Antibody replacements against a Brachybacterium polyketide cyclase

The target is a polyketide cyclase from Brachybacterium: MTAPRLQLVHPVDAPPAIVWEVLTDIAGTPQVLTGVERVELLTDGPYAEGTRWRETRTMLGRSATMELEVAETEPLHRTVIRSAVGKIGYRTVFTLRELVDGDTELRLENVADLPPRGGLRGLGDEVSGRIGLAASKPTMAQDLTDIAAAAARRAR

The starting antibody Fv has a heavy chain (HC) and a light chain (LC), each numbered sequentially: VH: QVQLQQPGAELVKPGTSMKLSCKASGYTFTDAVIHWVKQRPGQGLEWIGMIIPEYDKIKYNENFKSKATLTVDKSSSTAYMQFSSLTSEDSAVYYCVREIYNDEHNVYIMDYWGQGTTLTVSS VL: DIVLTQSPASLAVSLGQRATISCRASESLLNKGYDLLHWYQQKPGQPPKLLIFRASTLESGIPVRFSGSGSRTDFTLTINPVEADDVATYYCHQSRKSPRTFGSGTKLEIK

Predicted starting complex, target first:
Amino acid sequence: MTAPRLQLVHPVDAPPAIVWEVLTDIAGTPQVLTGVERVELLTDGPYAEGTRWRETRTMLGRSATMELEVAETEPLHRTVIRSAVGKIGYRTVFTLRELVDGDTELRLENVADLPPRGGLRGLGDEVSGRIGLAASKPTMAQDLTDIAAAAARRAR
Amino acid sequence: QVQLQQPGAELVKPGTSMKLSCKASGYTFTDAVIHWVKQRPGQGLEWIGMIIPEYDKIKYNENFKSKATLTVDKSSSTAYMQFSSLTSEDSAVYYCVREIYNDEHNVYIMDYWGQGTTLTVSS
Amino acid sequence: DIVLTQSPASLAVSLGQRATISCRASESLLNKGYDLLHWYQQKPGQPPKLLIFRASTLESGIPVRFSGSGSRTDFTLTINPVEADDVATYYCHQSRKSPRTFGSGTKLEIK
């Protein structure tokens, strides 16, 4: 069975190094991402595999807090962040590719991380994951726009 | 088999607007970047700007920002350069140029030039 | 802007001899191990034609009597031996930074 996924792409008027700085500045996220109310870092040190934080988002007058962790990271190229909504885990993969003009193509892939179970439970998990990915699309699209805008401002 | 088709000549009056075309064929249009280059008679080459067709992403030479507007029509694989208001200083040959990533050498290369449009601005 | 200074502005060379054309950049063209300097030939009434990319790599279909050398800021195009078909203007071009820029050109003639 193919894991459910959402894929978005955004060009950025900034070189990869500046996009990476914006993308990995977790403490600065409330100033960059429209939907983020606050961030609480749970680990010390620079952005790396194992970095964890709590992120509180406000949508339509309601607040929700999620715990996020860097699962994989390759500076200037790729970073993977995992999270969960209910029983469904999600992996958000950011990939940076340099464009011909020296600026960046920023790609976001959000993948539902389904538990390894079959039958009706496995099918139900797959349906729930697809609904969660579809519901997250407007937020993820806004996040990409916000990151792109912040990086472009910094590059000026 | 790569082609960038440009009209051979255009004769226009000062103060008018003009849109030069560059129709691409023989490759996937969104795989490459289109540049525009100006050459006055007996003179060198001036880069006007580039457009990345997939994103409509444009970079201009500062000297041409107020003079030229670059666009593409992906459905017809055609790039355009529109002049805002023509003067005799705009009389030149204008080339569209393809720049594509060469996988063998890991570099972007301007490997194909259109034949150019000779623009004459005369009262 | 990166300025490319070509010398000489014109050059007259006997058939069978060597022609040497210089291009100097106002700042290094080195990027990730490669020099982003390219050479073009323009014959009268024709668009420019790519000869050499990345300072020294010959484009497919270009005769081996054309060669490029140099690095960082100082580059040379060599034509050896010069043939009648080589009467043209030669331009260097840099793709290291926007705005893209060209050298002023070197006109090659047969004497």

All structures and binding outcomes here are predicted, not measured.

Trial 1 pairs HC K57R in CDR-H2 with LC R100W in CDR-L3. HC Lys57 forms salt bridges with target Asp13, Asp101 and Asp103 and rests against Leu99, while LC Arg100 grazes target Val100. The pair is predicted to be very harmful. No reliable binding pose emerges, so contacts cannot explain the loss or assign it to either replacement.

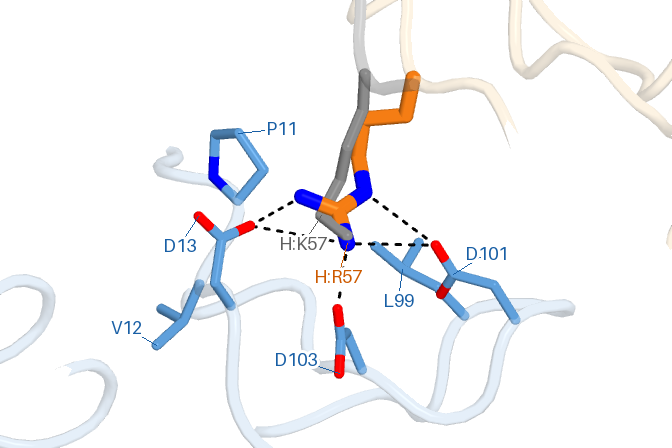
HC K57R is shown near target Asp13, Asp101 and Asp103, with the old side chain gray, the new one orange and target residues blue. Throughout, dashed lines are the polar contacts of just the one model drawn; the text follows the consensus of the predictions, so the two can differ.

Trial 2 combines HC Y55M in CDR-H2 with HC E99P in CDR-H3. HC Tyr55 lies against target Val9, Pro11 and Glu105, hydrogen bonding to the last, and HC Glu99 brushes target Val100. Predicted affinity decreases sharply. The antibody again cannot be placed with confidence; losing the ring or constraining the loop with proline could be responsible.

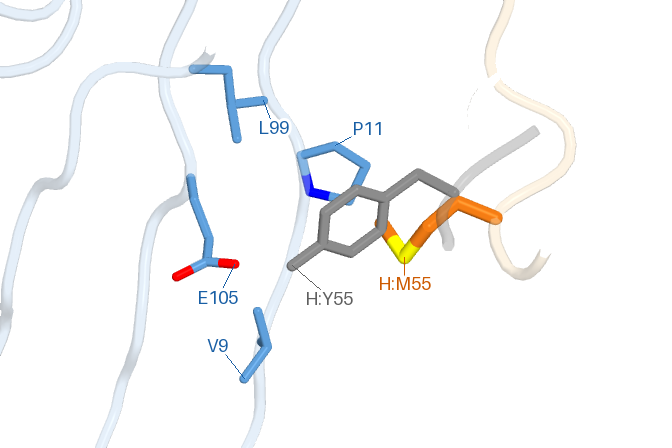
HC Y55M is overlaid on the earlier pose beside target Val9, Pro11, Leu99 and Glu105.

Trial 3 makes LC S98F in CDR-L3, where the serine has no lasting target contact. It comes out ahead in the prediction and becomes the current lead. The phenylalanine settles against target Val100 and Asp101, and HC Tyr108 gains a hydrogen bond to the backbone of target Glu98. The larger side chain probably covers loop surface that serine cannot reach.

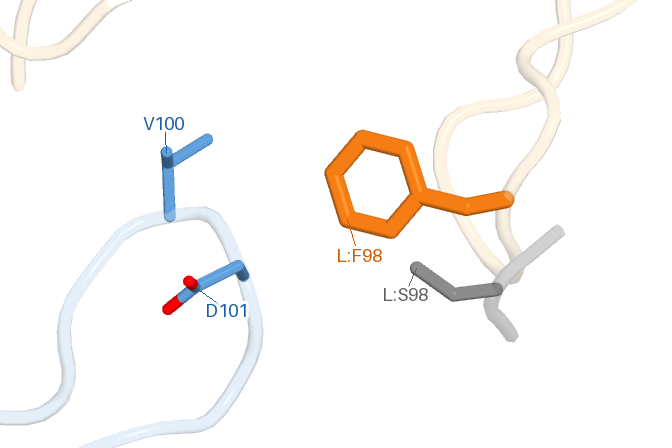
LC S98F is shown with target Val100 and Asp101.

Trial 4 removes two hydroxyls through HC Y55F and HC Y101F. In the current lead, HC Tyr55 contacts target Pro11 and Leu99 and hydrogen bonds to Glu105, while HC Tyr101 in CDR-H3 makes no consistent contact. The pair is computed to be favorable, and both are carried forward. HC Phe55 loses the hydrogen bond but keeps those neighbors and adds target Val9. This largely nonpolar patch may suit a plain ring, although HC Phe101, still without a stable contact, could contribute indirectly.

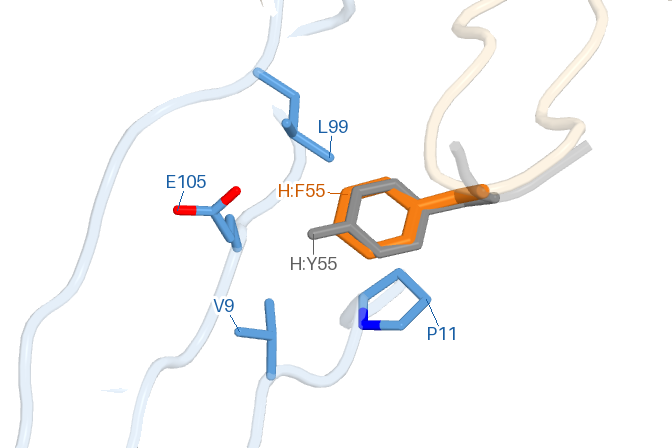
HC Y55F is shown with target Val9, Pro11, Leu99 and Glu105.

Trial 5 introduces HC V33Y in CDR-H1 and LC R100M. HC Val33 sits against target Val100, which LC Arg100 only skims. The variant comes out behind in the prediction. The tyrosine reaches target Leu99 and hydrogen bonds to Glu105, while the methionine makes only glancing contact. The pose shifts, and HC Met50 and Ile52 lose target Val100, suggesting that the new bond does not repay the disrupted packing.

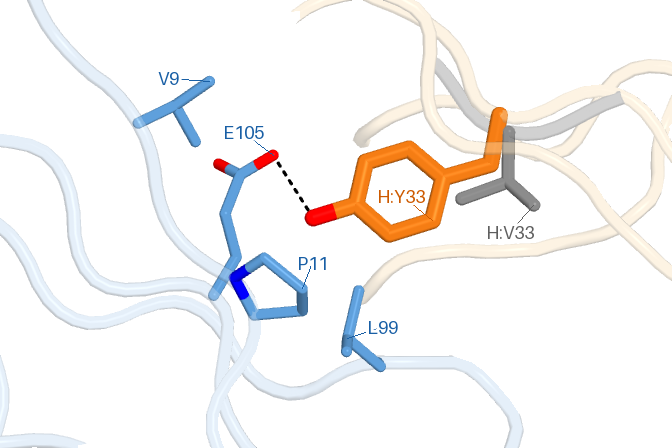
HC V33Y is shown near target Val9, Pro11, Leu99 and Glu105, with the old binder overlaid on the new pose.

Trial 6 joins HC E54M in CDR-H2 to HC Y108S in CDR-H3. HC Glu54 sits near the like charge of target Glu105. HC Tyr108 hydrogen bonds to target Arg97 and the Glu98 backbone and covers Leu99 and Val100. The combination is predicted to be strongly deleterious. The methionine only grazes target Glu105, and the serine Val100. Losing the tyrosine's contacts probably outweighs any relief of repulsion.

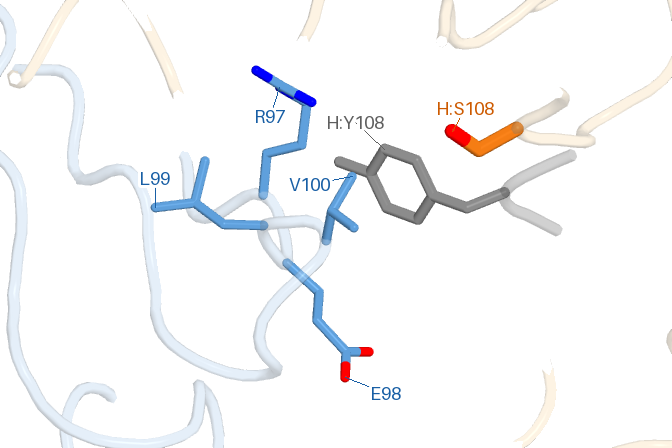
HC Y108S is shown with target Arg97, Glu98, Leu99 and Val100.

Trial 7 tests HC V33L with HC Y108K. Both original residues contact target Val100, and the tyrosine also spans Arg97 to Leu99. The result is computed to be highly unfavorable. The leucine retains target Val100, but the lysine scarcely reaches it and makes neither hydrogen bond. Although HC Phe101 now meets target Leu99 and Val100, this apparently cannot replace the tyrosine.

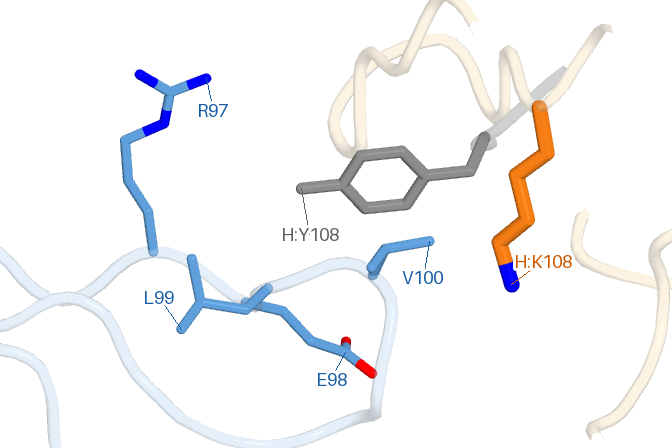
HC Y108K is shown beside target Arg97 through Val100.

Trial 8 makes HC K59R in CDR-H2 and HC Y108L. The lysine leans on target Asp101, and the tyrosine lies along target Arg97 to Val100. Predicted affinity decreases steeply, and no dependable pose remains to inspect. All three variants lacking HC Tyr108 fare badly, which suggests that it matters, though each carries a second replacement.

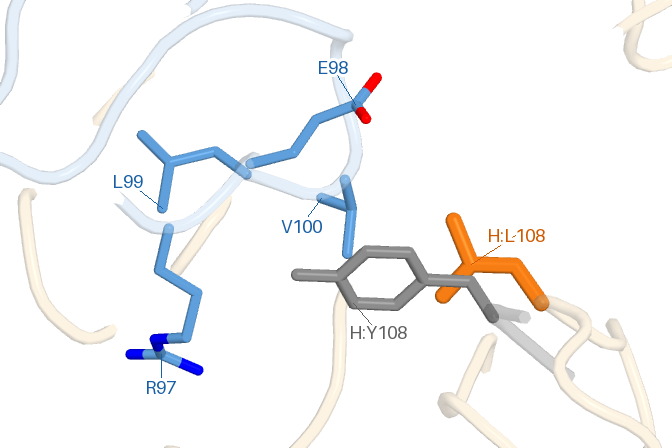
HC Y108L is shown beside target Arg97 through Val100.

Trial 9 makes LC F98I alone, replacing a ring that rests on target Asp101. This is predicted to be harmful. Isoleucine hardly reaches that residue, and HC Tyr108 loses its backbone hydrogen bond, though HC Lys59 gains salt bridges to target Asp101 and Asp103. With serine and isoleucine both trailing phenylalanine, the ring's reach and flat shape seem to matter beyond hydrophobicity alone.

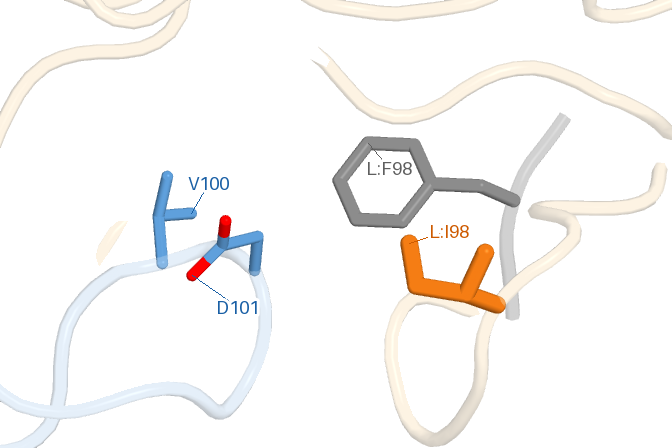
LC F98I is shown with target Val100 and Asp101.

Trial 10 couples HC E54K with LC N31Y in CDR-L1. HC Glu54 faces negatively charged target Glu105, and LC Asn31 has no regular partner on the target. Predicted affinity increases, and both replacements enter the current lead. The lysine forms a salt bridge with target Glu105, while the tyrosine lies against target Glu98 and hydrogen bonds to it. HC Phe55 also gains target His10, and HC Asp103 pairs with target Arg97. Turning repulsion into attraction plausibly helps, but its share cannot be separated from the tyrosine's.

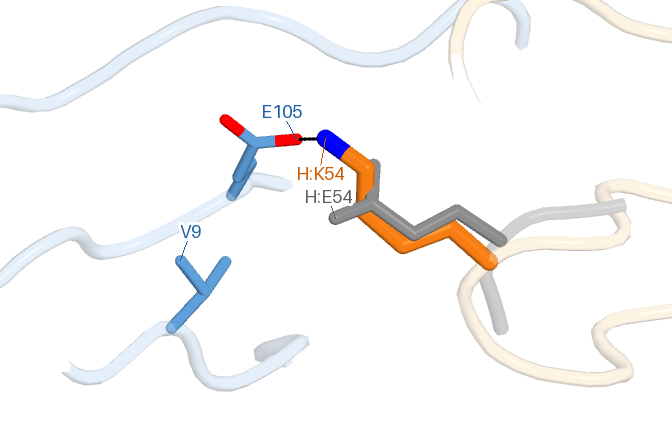
HC E54K is shown with target Val9 and Glu105.

Trial 11 brings HC I100V in CDR-H3 and LC E59Q in CDR-L2, where neither original residue holds a target contact. The pair is predicted to be neutral and is not kept. The new residues also stay clear of the target, which likely explains the tolerance, although HC Asp103 loses its salt bridge.

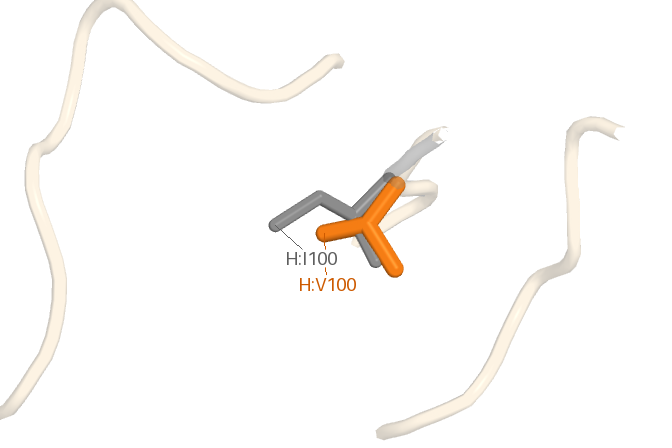
HC I100V is shown with no target residue near enough to draw.

Trial 12 makes HC E99W, where the glutamate lightly touches target Val100. It comes out far behind in the prediction. Tryptophan presses against target Val100 and LC Arg100 hydrogen bonds to that residue's backbone, while HC Asp103 loses its salt bridge. These contacts do not explain the drop, since the same bridge disappears harmlessly in trial 11.

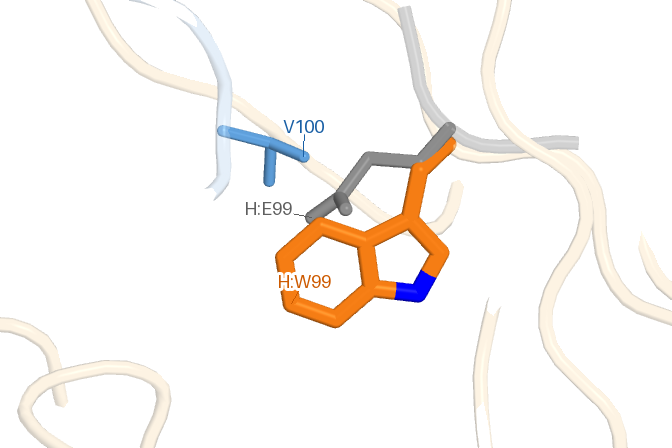
HC E99W is shown with target Val100.

Trial 13 combines HC I52L in CDR-H2 with HC D103E in CDR-H3. The isoleucine nestles against target Leu99 and Val100, and the aspartate bridges to target Arg97. The pair is predicted to be harmless but no improvement, so the current lead stands. The leucine only brushes target Leu99, and the glutamate loses the bridge. New contacts from HC Lys57 and Lys59 to target Asp101 may compensate.

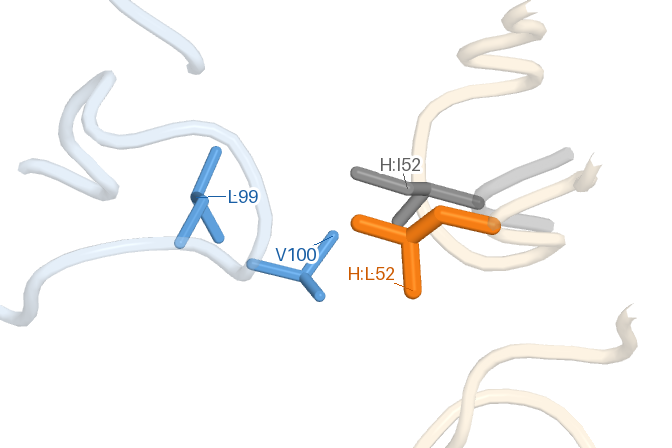
HC I52L is shown with target Leu99 and Val100.

Trial 14 pairs HC N102D with HC D103E in CDR-H3. HC Asn102 has no persistent contact, while HC Asp103 pairs with target Arg97. Predicted affinity is essentially unchanged, and neither replacement is kept. The new aspartate finds no target partner and the glutamate preserves the bridge, so side-chain length seems to matter little here.

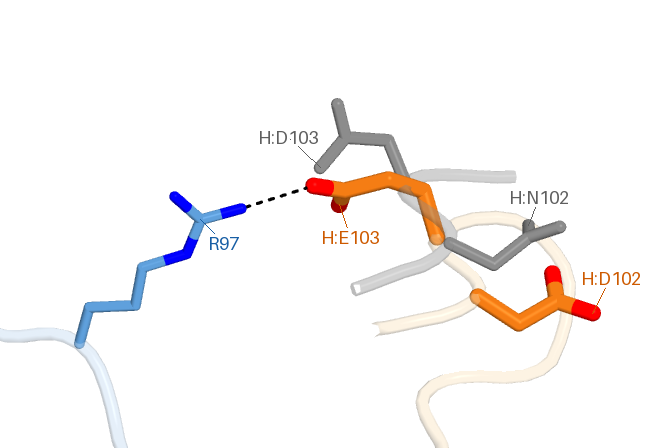
HC D103E and HC N102D are shown with target Arg97.

The best design comes from trial 10 and carries HC E54K, Y55F and Y101F with LC N31Y and S98F. It comes out far ahead of the start in the prediction, with a confidently modelled interface: VH: QVQLQQPGAELVKPGTSMKLSCKASGYTFTDAVIHWVKQRPGQGLEWIGMIIPKFDKIKYNENFKSKATLTVDKSSSTAYMQFSSLTSEDSAVYYCVREIFNDEHNVYIMDYWGQGTTLTVSS VL: DIVLTQSPASLAVSLGQRATISCRASESLLYKGYDLLHWYQQKPGQPPKLLIFRASTLESGIPVRFSGSGSRTDFTLTINPVEADDVATYYCHQSRKFPRTFGSGTKLEIK

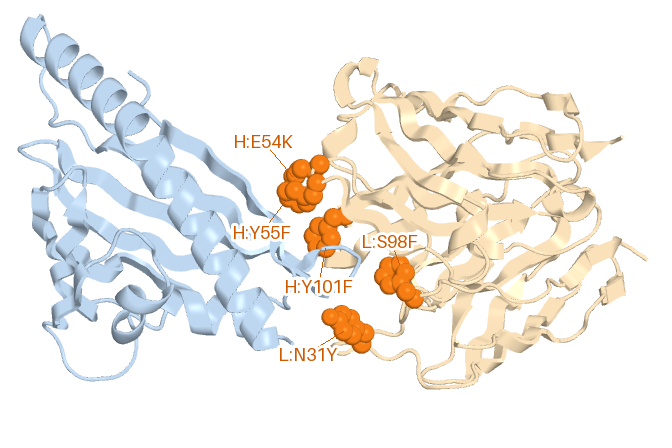
The final complex has the target in pale blue, the binder in pale orange and side chains that differ from the start as orange spheres.

The predictions favor a binder that surrounds target Leu99 and Val100 with nonpolar side chains, here HC Val33, Met50 and Ile52, alongside HC Tyr108 with its backbone hydrogen bond. They also favor aromatic rings: HC Phe55 over target Val9 to Pro11, LC Phe98 against target Asp101 and LC Tyr31 at target Glu98. The surrounding acids suit lysines, with HC Lys54 at target Glu105, HC Lys57 at target Asp13, Asp101 and Asp103, HC Lys59 beside target Asp101 and LC Lys32 at target Glu98.

The clearest things to avoid are tryptophan at HC 99 and loss of the ring at LC 98. On the weaker evidence of paired replacements, the predictions also disfavor removing HC Tyr108 or the ring at HC 55, placing tyrosine at HC 33, leaving an acid at HC 54 and exchanging HC Lys57 or Lys59 for arginine.